Editing a minibinder against a Synechococcales deaminase

The target was the reactive intermediate/imine deaminase from Synechococcales.

Target sequence: MKKLIKNTGLFAITCLTNTFLAYPVFSQVQTFRSLSAPSSPYSGATRAGNTIYVGGVIGLSDNEKSLVPGGIEEEANAAFDHVIAMVEKAGGEKTDIAKCIVLVSNIDYFPDLNKVFKEKFPTAPPTRSTIVVDKIPMEAAIEVECTAYNKQ

Starting binder sequence: MVRRRRFPPAEFRRNFAELERIVEKYPDVLVWPRQPKRLEDGEIEIDRVVVSHRDGDAVPEEAREELSAFIREKFGPDQLRIEGGAGDDDD

The two are predicted to dock like this:
């Protein structure tokens, strides 16, 4: 309980609690190594205050050396699961995801993308922009980028 | 002409899981199914299985030999694609 506004005493609470509270360690942007692609040269997520950015995620296999097999549905499931895991690693929750940008390599993937998206976000889904692109790294079917808001 | 090949889903997943185990032995070597599509009957259709190097370099000879042999046997002789080096298909 923060009774420091009452200025009651200065001994134990002041020495330890005030030191931690009065000594913020500012990294203007916190970085988090990717869970699905730990060898990546860029962060899996960053956190700037209450905003969590999850960078482009493709449906990598557990060893990060391949895509999960099966095509758009399997890749989308893996990509959104990796995004959710990165939001959690950065201190958020799935329901904190506010916006996603989704790249697909074929317009015909829209129905399967929508099916997976609905399964991942059955209530209060994030906003979504979907873009068809010529090619995604490793010729992935999908790449997902999301932004979350989580008040610490 | 048509290079796409179809596989029962259980067979595809089993063979691809084994391919992933092989590739774990080789730092910076990647593999993936090219243009995978799940057909209405549940089969998985692919164009190629691609072998590449994360940095765009040539795939190391030992990795190339082992992965090529496995891919040709399990996915088909026409389904191998190696990226890097002289910039063309294995054939």
């Amino acid at each position: 309980m923060k009774k420091l506004i009452k200025n009651t005493g200065l001994f134990a609470i002041t020495c330890l609690t005030n030191t931690f509270l009065a000594y913020p360690v500012f990294s203007q942007v916190q970085t988090f190594r990717s869970l699905s692609a730990p060898s990546s040269p860029y962060s899996g997520a960053t956190r700037a205050g209450n905003t969590i950015y999850v960078g482009g995620v493709i449906g990598l296999s557990d060893n990060e050396k391949s895509l999960v097999p099966g095509g758009i549905e399997e890749e989308a499931n893996a990509a959104f699961d990796h995004v959710i895991a990165m939001v959690e690693k950065a201190g958020g929750e799935k329901t904190d995801i506010a916006k996603c940008i989704v790249l697909v390599s074929n317009i015909d993937y829209f129905p399967d993308l929508n099916k997976v998206f609905k399964e991942k976000f059955p209530t209060a889904p994030p906003t979504r922009s979907t873009i068809v692109v010529d090619k995604i790294p490793m010729e992935a079917a999908i790449e997902v980028e999301c932004t979350a808001y989580n008040k610490q | 002409m048509v290079r796409r090949r179809r596989f029962p889903p259980a067979e595809f997943r089993r063979n691809f899981a084994e391919l992933e185990r092989i590739v774990e032995k080789y730092p910076d070597v990647l593999v993936w199914p090219r243009q995978p599509k799940r057909l209405e009957d549940g089969e998985i259709e692919i164009d190629r299985v691609v072998v590449s190097h994360r940095d765009g370099d040539a795939v190391p000879e030992e990795a190339r030999e082992e992965l090529s042999a496995f891919i040709r046997e399990k996915f088909g002789p026409d389904q191998l694609r190696i990226e890097g080096g002289a910039g063309d298909d294995d054939d």

All structures and binding outcomes here were predicted by computation rather than measured.

1. The first trial changed the binder's phenylalanine 12 to methionine, in its first helix. The variant was a keeper, predicted to bind better than the starting design. Both side chains packed against Pro69 in a target loop, so the contacts did not explain the gain, though flexible methionine may have fitted the proline ring more comfortably. This design became the reference, the best so far.

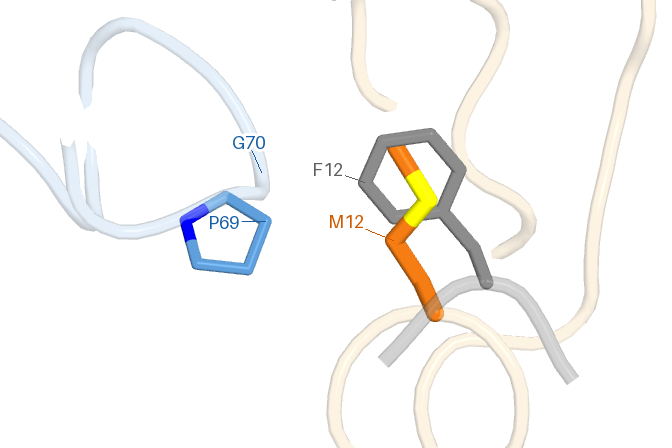
Phenylalanine 12 to methionine near target Pro69 and Gly70, with the old side chain gray, the new one orange and target residues blue. Each close-up shows one of several predicted models, with close polar atoms joined by dashes; the description keeps to bonds found in a majority of the models.

2. The same helix took the edit phenylalanine 16 to histidine. Computationally, this binder bound comparably to the reference, which stayed unchanged. His16 kept the packing on target Pro69 and added hydrogen bonds to Ser66 and the Leu67 backbone, while binder Glu20 stopped packing on Ser66. That loss, or the cost of stripping water from a polar ring, may have offset the new bonds.

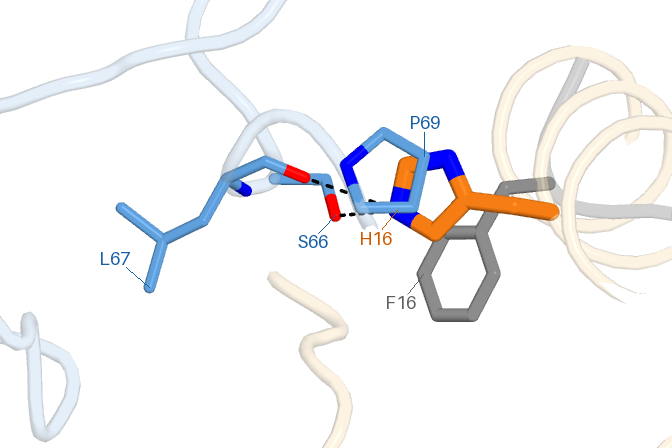
Phenylalanine 16 to histidine, with target Ser66, Leu67 and Pro69.

3. Changing arginine 38 to phenylalanine, on a binder strand, pushed predicted binding sharply downward, and the edit was discarded. Arg38 had formed a salt bridge with target Glu73, despite lying near the similarly charged Lys115. The variant had no reliable binding pose, perhaps because an uncharged ring could not replace that pairing.

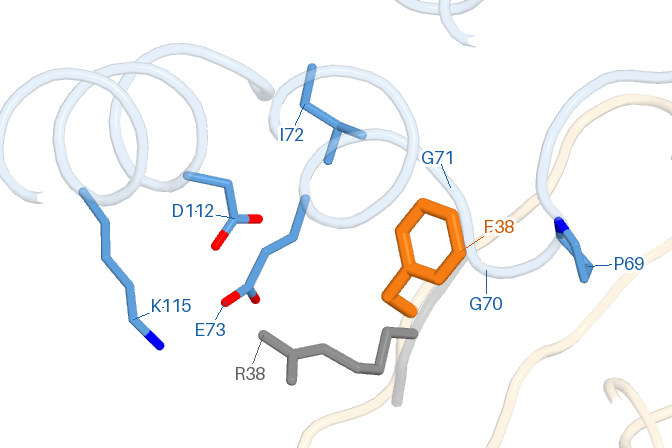
Arginine 38 to phenylalanine, overlaid on the earlier pose, with target residues including Glu73 and Lys115.

4. The proline 36 to tyrosine variant was dropped, with much worse predicted binding. From a binder loop, Pro36 had rested against target Gly71; with tyrosine, no dependable placement emerged. Glycine allows a close approach, so a large ring may have crowded the site, or the loop may have needed proline's rigidity.

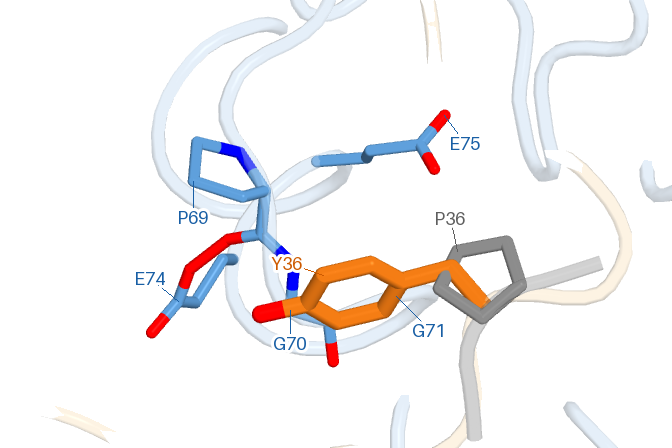
Proline 36 to tyrosine, overlaid on the earlier pose, with target Pro69, Gly70, Gly71, Glu74 and Glu75.

5. With the strand edit arginine 81 to leucine, the binder was computed to bind about as well as the reference, which was retained. Arg81 had only grazed target Glu139, and leucine made no consistent target contact, although binder Pro36 gained packing on target Gly70. A charge at the fringe of the interface apparently contributed little.

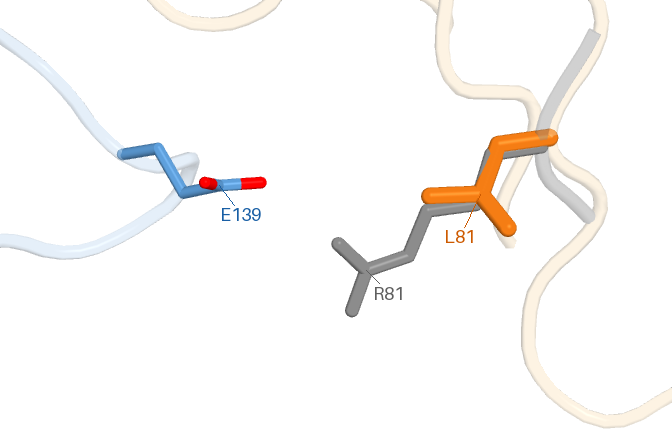
Arginine 81 to leucine, with target Glu139.

6. This trial combined phenylalanine 16 to histidine with glutamate 20 to leucine, both in the first helix. Together they moved predicted binding upward, and both entered the reference. His16 again bonded to target Ser66 and the Leu67 backbone while packing on Pro69. Leu20 gave up glutamate's hydrogen bond to target Ser61 and its packing on Ser66, but packed on Ser61 and Asn63 and kept a backbone hydrogen bond to Asn63. Since histidine alone had been neutral, leucine probably helped, perhaps by sparing the burial of a charge. It was never tested alone, so the gain may have required both.

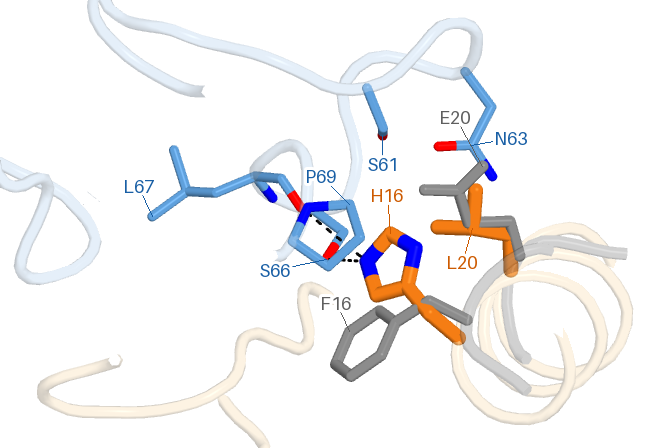
Glutamate 20 to leucine and phenylalanine 16 to histidine, with target Ser61, Asn63, Ser66, Leu67 and Pro69.

7. The variant pairing tryptophan 32 to methionine with glutamate 83 to glutamine, on separate strands, was rejected as a far weaker predicted binder. Trp32 had packed on target Leu67 and Met138 and hydrogen-bonded to Glu139 and the Met138 backbone. Glu83 had sat close to the like charge of target Glu139. No trustworthy pose remained. Losing tryptophan's broad ring and hydrogen-bond donor seemed the likelier cause, but the edits were not separated.

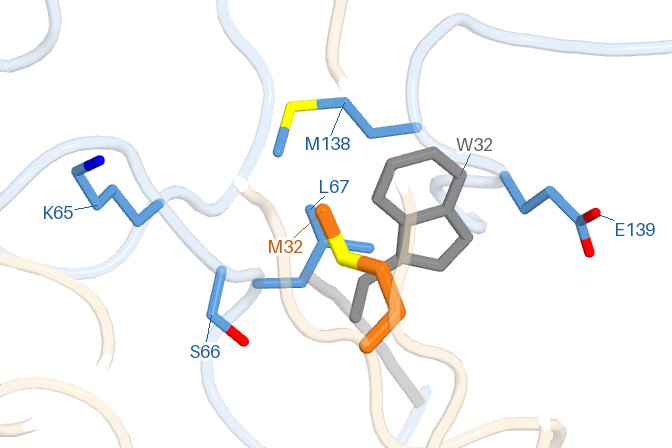
Tryptophan 32 to methionine, with target Lys65, Ser66, Leu67, Met138 and Glu139.

8. In the calculations, the binder carrying histidine 16 to isoleucine compared very unfavorably with the reference and was set aside. It could not be placed on the target with confidence. Isoleucine's branched, nonpolar side chain cannot make histidine's hydrogen bonds to target Ser66 and Leu67, which suggested that hydrophobic bulk was insufficient in this reference.

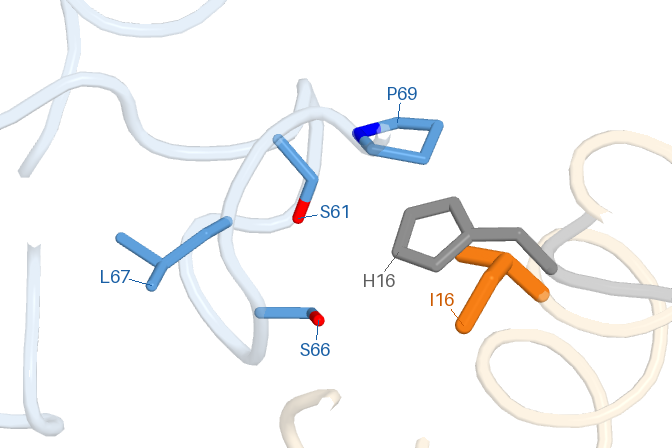
Histidine 16 to isoleucine, with target Ser61, Ser66, Leu67 and Pro69.

9. Shortening glutamate 24 to aspartate, in the first helix, left predicted binding essentially where it was, and the edit was not adopted. Both residues only brushed target Asn63 and Lys65. With the charge preserved and so little contact, side-chain length seemed unimportant.

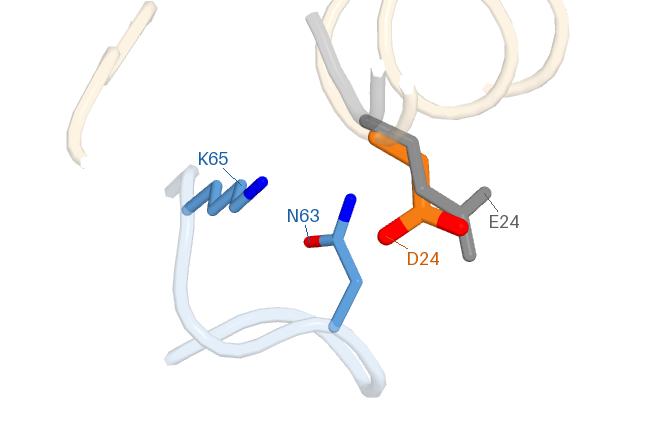
Glutamate 24 to aspartate, with target Asn63 and Lys65.

10. The leucine 30 to glutamate variant was one to drop, expected to bind far worse. Leu30, on a binder strand, had packed against target Lys65 and Met138; glutamate kept only Met138. The binder also lost Val23's backbone hydrogen bond to target Lys65 and Trp32's hydrogen bond to target Glu139. A nearby lysine can make an acid look attractive, but this position probably suited nonpolar packing against the lysine's hydrocarbon stem.

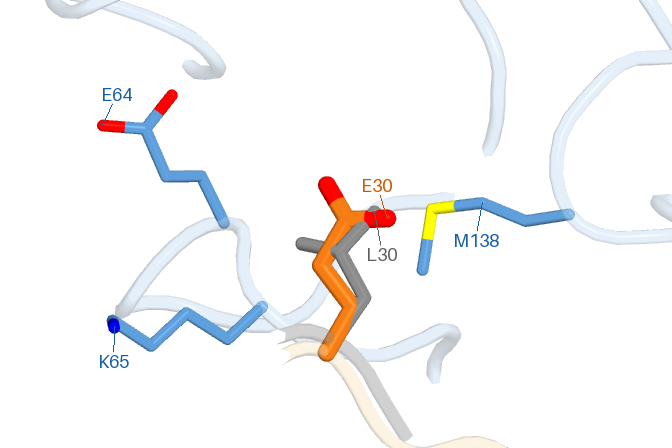
Leucine 30 to glutamate, with target Glu64, Lys65 and Met138.

11. Computationally, the binder with arginine 13 to tyrosine, in the first helix, compared favorably with the reference and replaced it. Arg13 had formed a salt bridge with target Glu74 in the starting design, but by now had no stable target contact. Tyr13 packed on Pro69 and the helical Glu74, and hydrogen-bonded to the latter. Elsewhere, binder Pro33 gained packing on target Pro69, while binder Ile44 lost packing on target Gly70. A ring tipped with a hydroxyl plausibly suited a proline lying near a carboxylate.

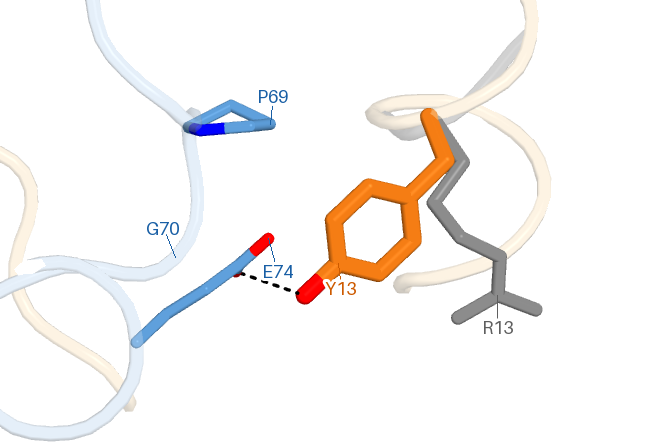
Arginine 13 to tyrosine, with target Pro69, Gly70 and Glu74.

12. The strand edit proline 33 to valine drove modelled binding steeply downward and was not kept. Pro33 had packed against target Pro69, whereas valine scarcely reached it. Proline's ring may have supplied both a matching surface and a backbone shape that positioned the neighboring binder residues Trp32 and Arg34.

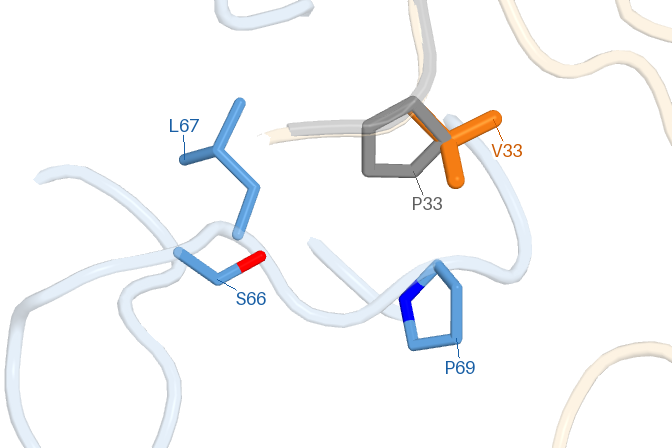
Proline 33 to valine, with target Ser66, Leu67 and Pro69.

13. The isoleucine 44 to glutamine variant was discarded, its predicted binding much poorer. Ile44, on another strand, had made only glancing contact with target Pro69 and Gly70, yet the variant had no convincing pose. Such slight contacts did not explain the loss; isoleucine may have supported the binder's own fold.

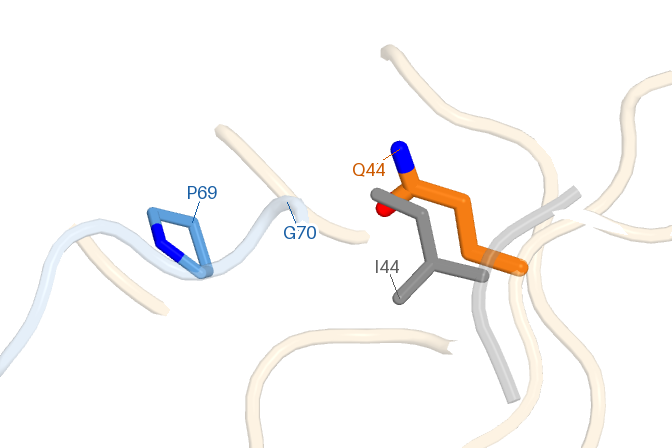
Isoleucine 44 to glutamine, overlaid on the earlier pose, with target Pro69 and Gly70.

14. The binder carrying histidine 16 to phenylalanine, a return to the starting residue, was computed to bind far less well than the reference, so histidine stayed. Phenylalanine packed on target Ser66 and Pro69 but lost the hydrogen bonds to Ser66 and Leu67. Around target Lys65, a backbone hydrogen bond from binder Val29 replaced the one from Val23, and binder Arg54 brought a like charge close. These two residues at position 16 had performed similarly in trial 2, so histidine's value apparently depended on the surroundings, which now included binder Leu20 and Tyr13.

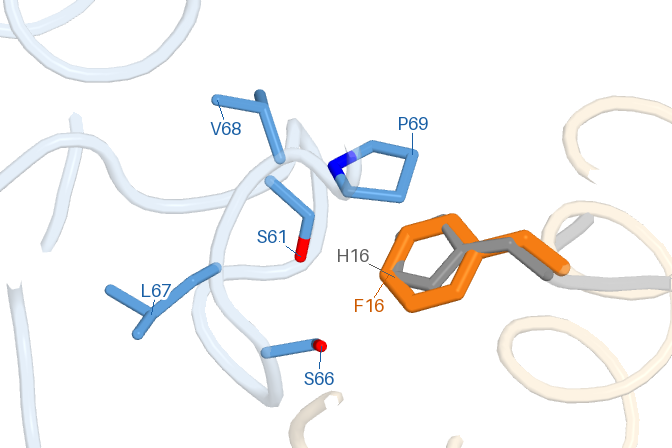
Histidine 16 to phenylalanine, with target Ser61, Ser66, Leu67, Val68 and Pro69.

15. Combining glutamate 24 to aspartate with valine 29 to alanine moved predicted binding neither up nor down, and the reference stood. Glu24 now had a hydrogen bond to target Asn63, which the shorter aspartate traded for faint contact with Asn63 and Lys65. At strand position 29, both residues merely skimmed target Lys65. Neither side chain appeared essential.

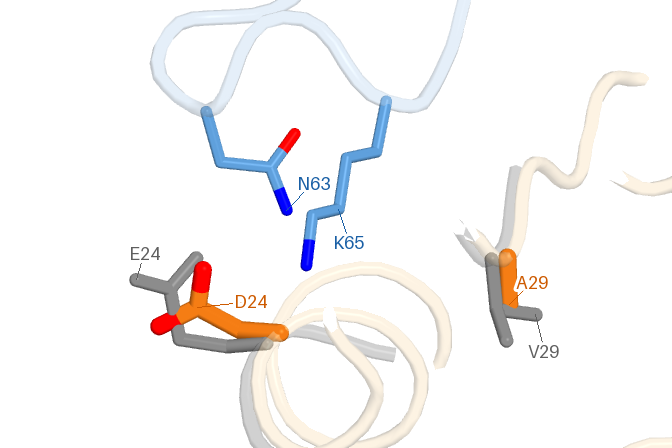
Glutamate 24 to aspartate and valine 29 to alanine, with target Asn63 and Lys65.

16. The variant with leucine 30 to arginine and arginine 34 to lysine, on the same strand, was dropped for much weaker predicted binding. Arg30 still packed on target Lys65 and Met138, and Lys34 preserved the packing and salt bridge with target Glu139. However, binder Trp32 lost its hydrogen bond to Glu139, as in trial 10. A charge at position 30 may again have unsettled the strand, though lysine's share of the loss could not be isolated.

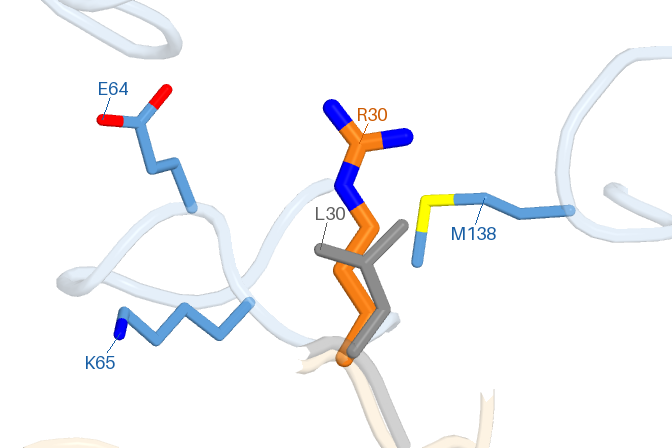
Leucine 30 to arginine, with target Glu64, Lys65 and Met138.

The best design was the reference from trial 11, carrying Met12, Tyr13, His16 and Leu20. It had a confidently modelled interface and was predicted to bind far better than the starting design.

Final binder sequence: MVRRRRFPPAEMYRNHAELLRIVEKYPDVLVWPRQPKRLEDGEIEIDRVVVSHRDGDAVPEEAREELSAFIREKFGPDQLRIEGGAGDDDD

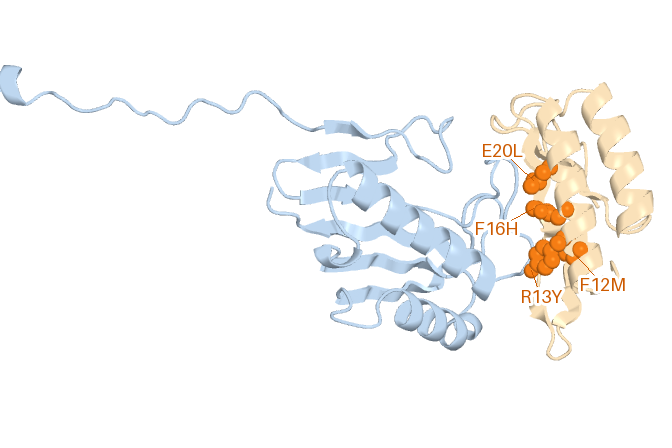
The final complex, with the target pale blue, the binder pale orange and side chains that differ from the start shown as orange spheres.

Overall, the predictions favored a binder that gripped the target loop from Ser61 to Gly71 with a helix and a strand. On the helix, they favored methionine at 12 against target Pro69, tyrosine at 13 to reach both Pro69 and Glu74, and hydrogen-bonding histidine at 16 for Ser66 and Leu67, together with nonpolar leucine at 20 against Ser61 and Asn63.

On the strand, the favored arrangement kept leucine at 30 against target Lys65 and Met138, backbone bonds from 31 to Lys65 and Ser66, tryptophan at 32 spanning Leu67, Met138 and Glu139, and arginine at 34 paired with Glu139. Compact prolines at 33 and 36 covered target Pro69 and Gly71.

The predictions argued against a charge at binder position 30, a purely nonpolar residue at 16 once Leu20 and Tyr13 were present, and a bulky ring at 36. They also favored keeping Pro33, Arg38 and Ile44, although the last two had no firm target contact in the final model. Binder positions 24, 29 and 81 tolerated the edits tried but offered no predicted gain.